Editing an antibody Fv against a putative uroporphyrin-III C-methyltransferase

The target is a putative uroporphyrin-III C-methyltransferase from Actinomycetes.

Target sequence: MTTGRKTKHGTAGHEVRVRRVYEAPEPGDGIRVLVDRLWPRGLAKSEAALDEWLKDAAPTAELRKWYGHDPERFGEFAGRYAAELAGPGPERALARLRELAAEDTLTLLTATKDTRYSHALLLAAEVRGGAH

Starting Fv, with its heavy (H:) and light (L:) chains each numbered sequentially: VH: QVQLVQSGAEVKKPGASVKVSCKAFGYTFTDHQIHWVRQAPGQGLEWVGWIRPQDGRTRYAQKFQGRVTMTRDTSISTAYMELSRLRSDDTAVYYCARPRGGFSRPFDSWGQGTMVTVSS VL: DIQMTQSPSSVSASVGDRVTIACQASQYISNYLNWYQQRPGKAPQLLIYAASNLYSGVPSRFSGSGSGTDFTLTINSLQPEDFATYYCQQSYRGSRTFGGGTKLEIK

Computed backbone of the complex, before any changes:
Amino acid sequence: MTTGRKTKHGTAGHEVRVRRVYEAPEPGDGIRVLVDRLWPRGLAKSEAALDEWLKDAAPTAELRKWYGHDPERFGEFAGRYAAELAGPGPERALARLRELAAEDTLTLLTATKDTRYSHALLLAAEVRGGAH
Amino acid sequence: QVQLVQSGAEVKKPGASVKVSCKAFGYTFTDHQIHWVRQAPGQGLEWVGWIRPQDGRTRYAQKFQGRVTMTRDTSISTAYMELSRLRSDDTAVYYCARPRGGFSRPFDSWGQGTMVTVSS
Amino acid sequence: DIQMTQSPSSVSASVGDRVTIACQASQYISNYLNWYQQRPGKAPQLLIYAASNLYSGVPSRFSGSGSGTDFTLTINSLQPEDFATYYCQQSYRGSRTFGGGTKLEIK
């Protein structure tokens, strides 16, 4: 199968963005996927500009509560979340994200206020590292 | 509000090429892909491919690979589909369609169709 | 490519009847299945998206169900304007594919 690689701008595939779900969509966001376990507060589904909701990609409720978005815990959180993603539960969700990233720009959306300490950043790294 | 307006009917001979246009109204052209779908007389719908107007990236159905080229001109909000080395079985109505953002990305807007007739 | 098999290819029915149209995907597509209605000489129109959601303005006599690989469109109490051709479409992959269509004819 021939891809669209001959396009002038043609670096799709492995481009993975992380944005807040409350920010307006940008041109070039491609496929927009919510990766939080819970639906964002104050966002009507009719107003959400997203293509998929993959809540099984999110940390378990136990891990999320333990982490509490504490920057001091981010290193340990990263290790524990990576272990969760390798397990059988999230495997389908991660595989789906990799499929989507291979076909277009993938934008991971989260309600997390500071994305620097969000699971979405770690998930983006997993998608990039495993993409082929 | 959203509207896709296509160029007029074309009559071509085998071996020729055809270029169909699709002008977009009522939305930001670069925010949505444009897909092309054809329908031979009395037949079903057949997906041809898509173009992403923002950067010109394309994807084509395998059947059309090597014969179809999709382009766009963002200054006039217009997408194009060119099909080369035409055969009689390329006779069809060609539609452009816009996927809505959101779940399952359905085609919520379609052009009126362009009849392309290929006859010897 | 994901193949979409639609059945029946045609059905004859009367006003007031209930009709069910089936669509089967060759592989898992979650609920990324759309239904379109096409009247003769017209472009297709969106009917149902994400397997079961009615598009704006679509009458409630239309319903969709299914997930994974097997999907159905049901029309309860057919009306004269419902005699048209119906197509399913997978949107799980960017390379969309359509079912072969079901022509609904007046008996």

All structures and binding effects described here are computed predictions, and none has been measured.

Trial 1 makes the edit H:Arg52→Asn in CDR-H2, where the arginine forms a salt bridge with target Asp104. With this edit, predicted binding weakens, and the starting design stays. The variant cannot be placed reliably on the target. Asparagine is short and neutral, so it may give up the salt bridge without supplying anything in its place.

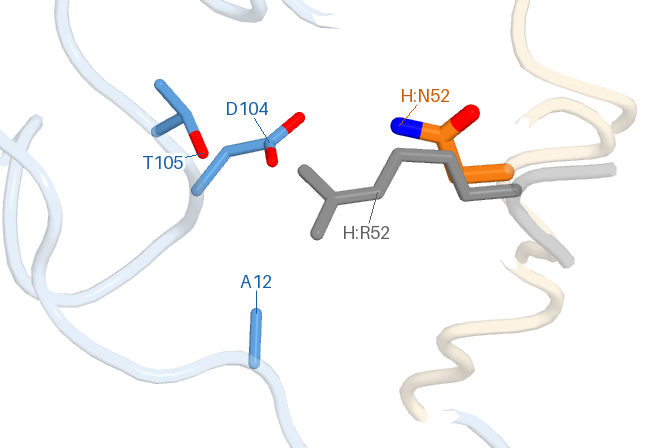
H:Arg52→Asn with target Ala12, Asp104 and Thr105, showing the old side chain in gray, the new one in orange and target residues in blue. Each close-up shows one of several predicted models, with close polar atoms joined by dashes; the text goes by what most predictions agree on, which may be fewer bonds.

Trial 2 combines H:Asp31→Ser + H:Pro99→Leu. The aspartate in CDR-H1 grazes target Pro27, and the proline in CDR-H3 has no lasting contact with the target. The predicted direction for binding is upward, and this variant becomes the best design so far. Neither new residue holds a steady contact, but the Fv shifts on the target. Direct contacts do not explain the gain. Replacing proline may let the CDR-H3 backbone settle differently, although the two edits cannot be judged separately.

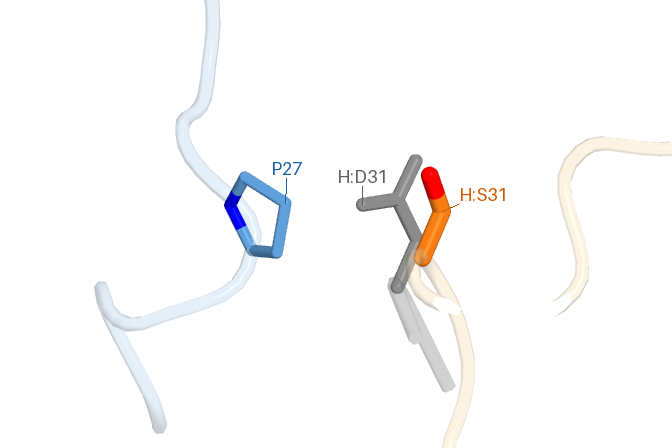
H:Asp31→Ser with target Pro27.

Trial 3 tests H:Gln54→Arg + H:Arg57→Ser + H:Gly101→Val. In CDR-H2, the glutamine rests against target Pro27, while the arginine lies against target His14 and hydrogen-bonds to it. The glycine in CDR-H3 just reaches target Asp51. The prediction flags a large possible loss of affinity, and the edits are dropped. No dependable bound arrangement emerges. Removing the His14 contact, adding a charge beside Pro27 or forcing a branched side chain into a glycine site could each contribute.

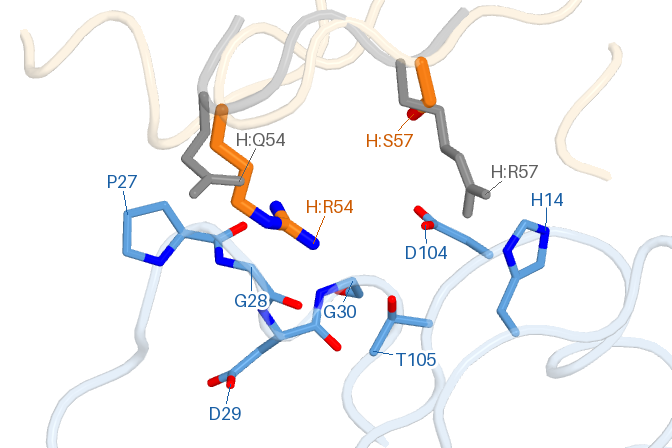
H:Gln54→Arg and H:Arg57→Ser laid onto the earlier design's pose, with target residues including His14, Pro27 and Asp104.

Trial 4 makes L:Gly94→Ala in CDR-L3, where the glycine backbone hydrogen-bonds to target Glu103. In the model, the Fv ends up binding about as well as before, so the glycine stays. Alanine sits against Glu103 in place of the hydrogen bond, and elsewhere H:Arg105 loses a salt bridge with target Asp51. The added methyl group seems to fit, with its packing perhaps only offsetting the polar contacts lost.

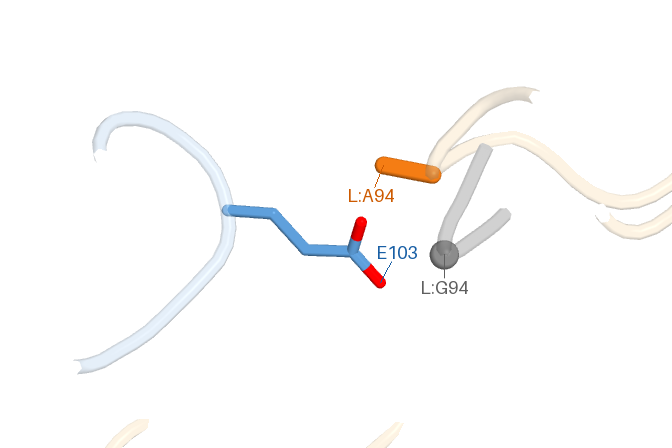
L:Gly94→Ala with target Glu103.

Trial 5 makes H:Arg52→His, replacing the CDR-H2 arginine that pairs with target Asp104. This edit can be called a predicted winner for binding, and it is carried forward. The histidine only brushes target Pro27, but in the resulting design H:Arg57 forms a salt bridge with Asp104. Position 52 therefore need not supply the charge itself. One reading that also fits trial 1 is that a compact ring supports the loop in a way asparagine cannot, while letting a nearby arginine serve the aspartate.

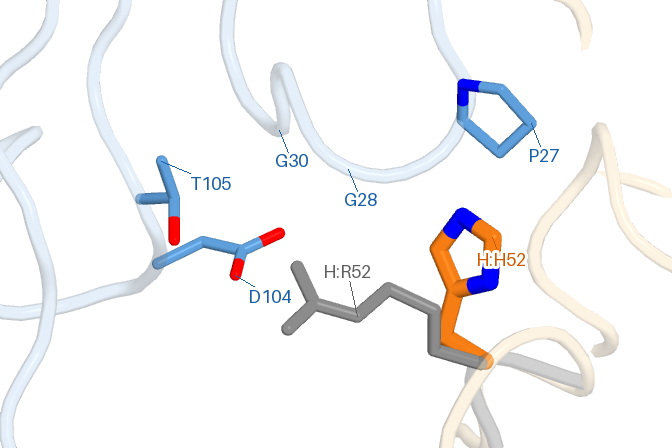
H:Arg52→His with target residues including Pro27, Gly28 and Asp104.

Trial 6 makes H:Arg57→Tyr, at the CDR-H2 residue now paired with target Asp104. With tyrosine here, predicted binding weakens sharply, and the arginine is retained. The model finds no convincing placement for the variant. Tyrosine can donate a hydrogen bond but carries no positive charge, and with H:Arg52 already gone, Asp104 is probably left without a charged partner.

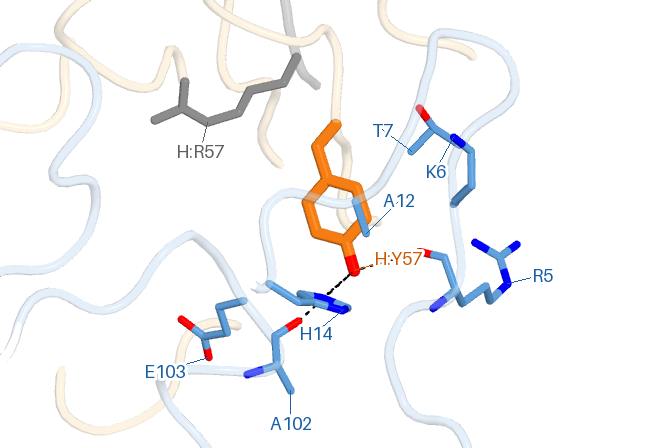
H:Arg57→Tyr with target residues including Ala12, His14, Ala102 and Glu103.

Trial 7 combines H:Gln54→Ser + H:Phe103→Ser. The glutamine lightly touches target Pro27 and Gly28. The phenylalanine in CDR-H3 lies across target Leu50, Asp51 and Glu52, and shares a main-chain hydrogen bond with Leu50. The computed direction for binding is steeply downward, and neither edit is kept. The variant's position on the target is uncertain. Loss of the phenyl ring is the likelier cause, since serine cannot cover the same surface, but the pair does not isolate it.

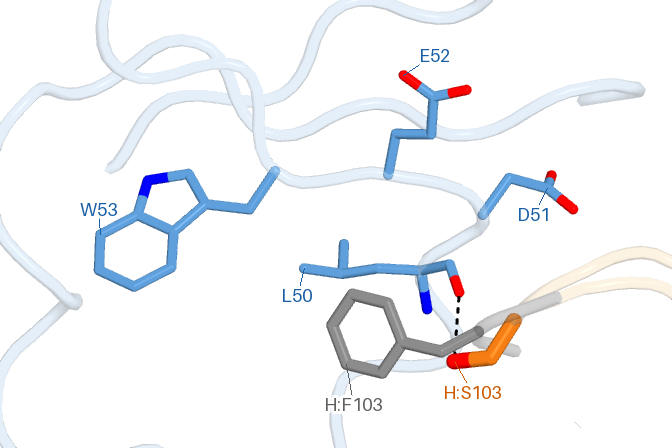
H:Phe103→Ser with target Leu50, Asp51, Glu52 and Trp53.

Trial 8 tests H:His52→Arg + H:Gln54→Arg + H:Gly101→Val. The old residues make only glancing contacts with the target: histidine with Pro27, glutamine with Pro27 and Gly28, and glycine with Asp51. The calculation points to a large possible affinity loss, and the set is discarded. No trustworthy complex is obtained. The latter two edits also appear in trial 3, which casts suspicion on them without separating them. Crowding arginines into CDR-H2 may be unfavorable, or CDR-H3 may need the flexibility of glycine.

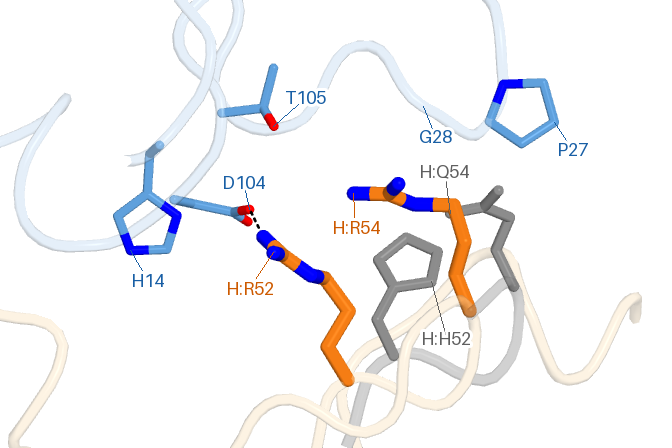
H:Gln54→Arg and H:His52→Arg with target residues including Pro27, Gly28 and Asp104.

Trial 9 combines H:Arg59→Gly + H:Arg105→His. H:Arg59 in CDR-H2 hydrogen-bonds to the backbone of target Ala102 and leans on target Glu103. H:Arg105 in CDR-H3 lies against target Asp51 and forms a salt bridge with it. The Fv is predicted to end up binding far worse, so both arginines stay. Neither replacement keeps a stable contact, and the Fv moves. H:Phe103 picks up target Ile31 and Leu100 and a backbone hydrogen bond to Asp51, but leaves target Glu52, while H:Gly102 loses its bond to Asp51. The new contacts apparently cannot make up for removing long, positive side chains from two acidic patches.

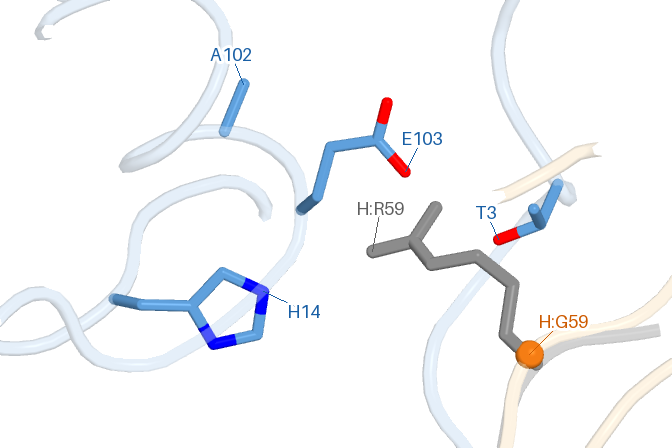
H:Arg59→Gly with target Thr3, His14, Ala102 and Glu103.

Trial 10 tests H:Gln54→Tyr + H:Phe103→His + L:Tyr92→Arg. The glutamine skims target Pro27 and Gly28, and the phenylalanine covers target Leu50 through Glu52. The CDR-L3 tyrosine rests on target Arg96 and hydrogen-bonds to it through its own backbone. The set counts as neutral for predicted binding and is not adopted. H:Tyr54 now lies against Pro27 and Gly28, and H:Trp50 meets target Asp104, but H:His103 retains only slight contact with Asp51. L:Arg92 keeps the backbone bond and takes over the salt bridge to target Glu99 from L:Arg93, while placing its charge near Arg96. Gains and losses plausibly cancel.

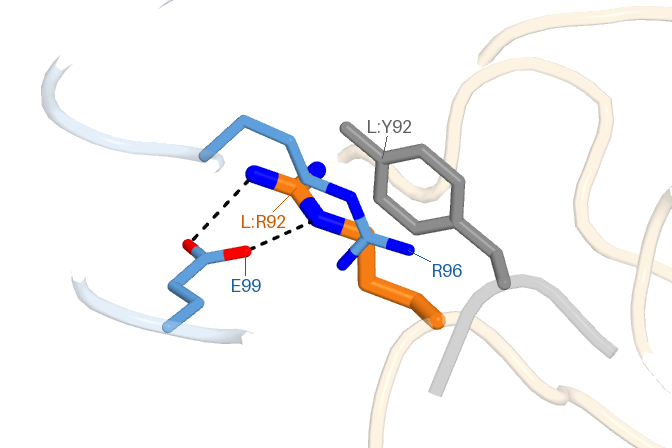
L:Tyr92→Arg with target Arg96 and Glu99.

Trial 11 makes L:Arg93→Ser in CDR-L3. The arginine pairs with target Glu99 but also sits near the like charge of target Arg96. With serine, modelled binding weakens, and the best design so far is unchanged. The serine makes only faint contact with target Glu103. In this setting, the salt bridge appears to be worth more than relief from the repulsion.

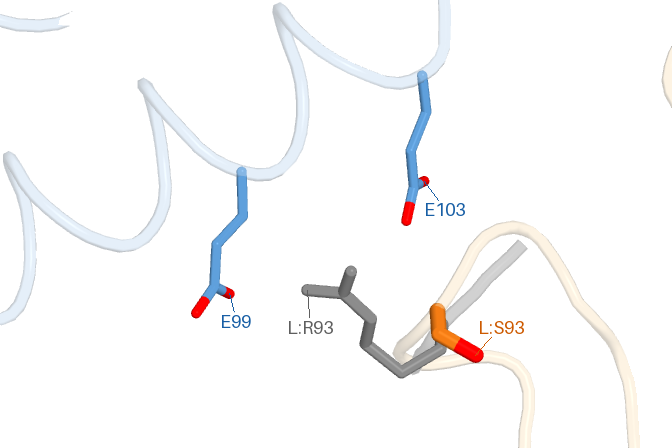
L:Arg93→Ser with target Glu99 and Glu103.

Trial 12 combines H:Gly102→Thr + L:Arg93→Tyr. The CDR-H3 glycine hydrogen-bonds through its backbone to target Asp51, and the arginine bridges to target Glu99 beside Arg96. Expected binding moves strongly downward, and both edits are set aside. The variant has no well-defined docking position. The drop exceeds that of trial 11, which suggests a cost beyond the lost salt bridge: threonine may distort the loop at Asp51, or tyrosine may fit poorly against the target helix.

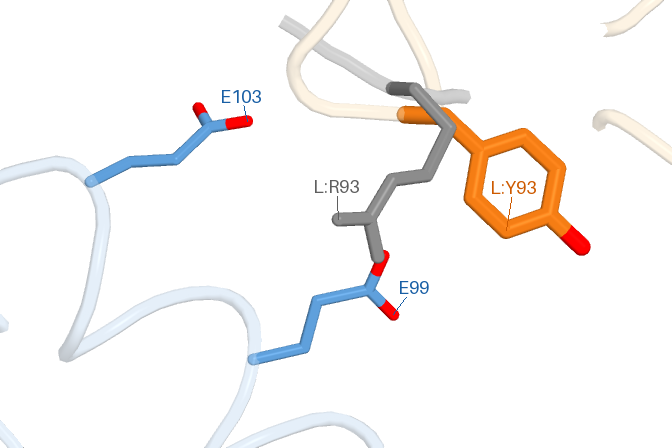
L:Arg93→Tyr with target Glu99 and Glu103.

Trial 13 tests L:Tyr32→His + L:Tyr92→Glu + L:Gly94→Lys. L:Tyr32 in CDR-L1 presses against target Glu52 and hydrogen-bonds to it. L:Tyr92 lies along target Arg96, and the backbones of L:Tyr92 and L:Gly94 bond to target Arg96 and Glu103, respectively. The model flags a possible severe loss of affinity, and the edits are rejected. It gives no reliable geometry to inspect. Glutamate near Arg96 and lysine near Glu103 look complementary on paper, but such pairing may not repay the loss of two tyrosine rings, and lysine may not fit where alanine does.

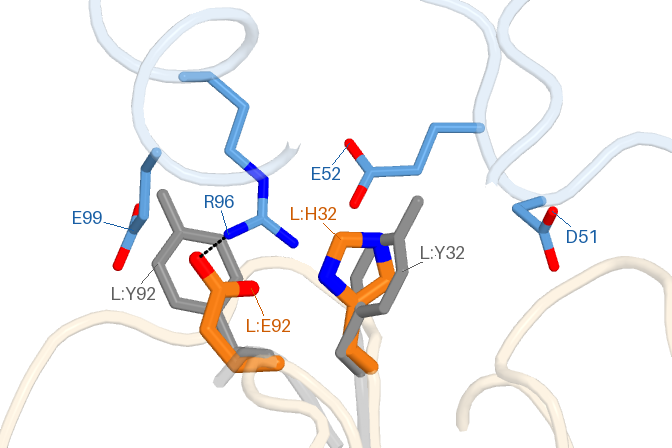
L:Tyr32→His and L:Tyr92→Glu with target Asp51, Glu52, Arg96 and Glu99.

Trial 14 makes H:Ser104→Lys in CDR-H3, where the serine is in marginal contact with target Asp51. The Fv ends up with weaker predicted binding, and the serine stays. Lysine forms hydrogen bonds with Asp51, and the Fv shifts. H:Gln33 and H:Trp50 gain contacts with target Glu103, and H:His52 bonds to target Asp104. However, H:Arg57 loses its salt bridge with Asp104, H:Arg59 leaves Glu103, and H:Gly102 loses its bond to Asp51. The new contacts seem to displace more valuable ones.

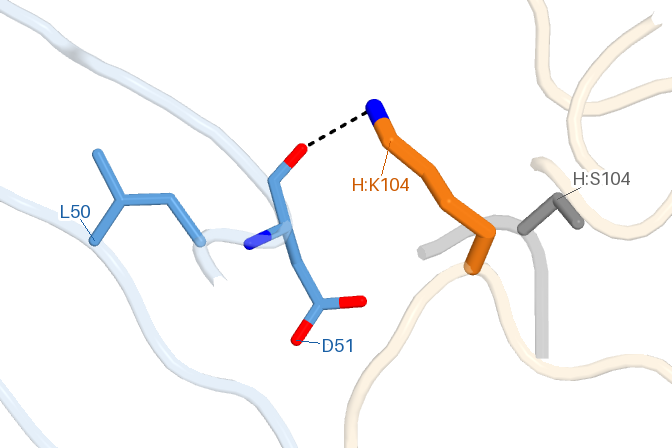
H:Ser104→Lys with target Leu50 and Asp51, the old binder laid onto the new pose.

Trial 15 tests H:His32→Tyr + H:Gln54→Phe + L:Arg93→Ser. The CDR-H1 histidine has no persistent target contact, the glutamine grazes target Pro27 and Gly28, and the arginine pairs with target Glu99 near Arg96. The set is a predicted winner for binding and is kept. H:Phe54 lies against Pro27 and Gly28, H:Trp50 settles against target Asp104, and H:His52 hydrogen-bonds to the Pro27 backbone. H:Tyr32 makes no steady contact, and L:Ser93 only brushes target Glu103. Because the serine edit alone is unfavorable in trial 11, the heavy-chain edits probably supply the gain. An aromatic ring suits the surface of a proline and a glycine, although an indirect contribution from H:Tyr32 cannot be excluded.

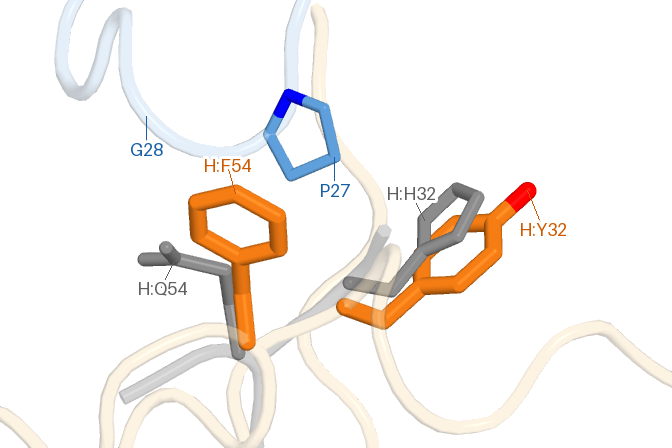
H:Gln54→Phe and H:His32→Tyr with target Pro27 and Gly28.

The best design overall carries H:Asp31→Ser + H:His32→Tyr + H:Arg52→His + H:Gln54→Phe + H:Pro99→Leu + L:Arg93→Ser. It is predicted to bind far better than the starting Fv, with moderate confidence in the modelled interface.

Final sequence: VH: QVQLVQSGAEVKKPGASVKVSCKAFGYTFTSYQIHWVRQAPGQGLEWVGWIHPFDGRTRYAQKFQGRVTMTRDTSISTAYMELSRLRSDDTAVYYCARLRGGFSRPFDSWGQGTMVTVSS VL: DIQMTQSPSSVSASVGDRVTIACQASQYISNYLNWYQQRPGKAPQLLIYAASNLYSGVPSRFSGSGSGTDFTLTINSLQPEDFATYYCQQSYSGSRTFGGGTKLEIK

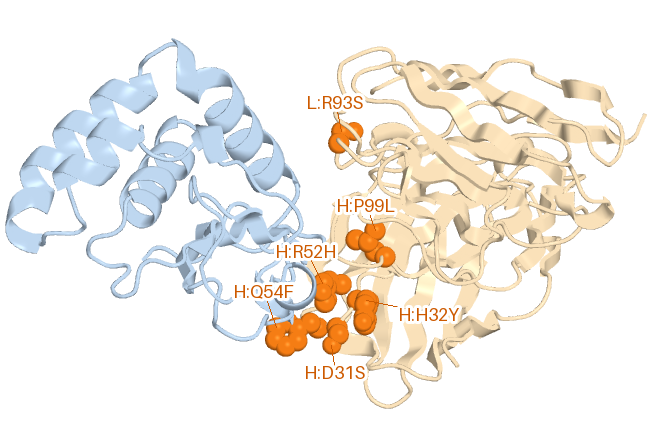
The whole final complex, with the target in pale blue, the binder in pale orange and side chains that differ from the start as orange spheres.

Against this target, the predictions favor a binder that combines well-placed positive charges with aromatic packing. At target Glu103 and Asp104, they favor arginines at H:57 and H:59, accompanied by a hydrogen bond from H:Gln33 and the ring of H:Trp50. At target Pro27 and Gly28, they favor histidine at H:52 and probably an aromatic side chain at H:54. The target loop from Leu50 to Glu52 is held by the ring of H:Phe103, the backbone of H:Gly102, the long basic side chain of H:Arg105 and the phenol of L:Tyr32, while L:Tyr92 covers target Arg96. Single edits support the choices at H:52 and H:57, whereas the others rest on combined edits or modelled contacts.

The predictions disfavor stripping the heavy-chain arginines at H:57, H:59 and H:105, trading interface rings for serine or glutamate, and placing branched residues at H:101 or H:102. Added positive charge is not enough on this acidic surface, as the variants with H:Arg54, H:Lys104 and L:Lys94 all have weaker predicted binding. The salt bridge from L:Arg93 to target Glu99 appears worth keeping unless other edits compensate for its loss.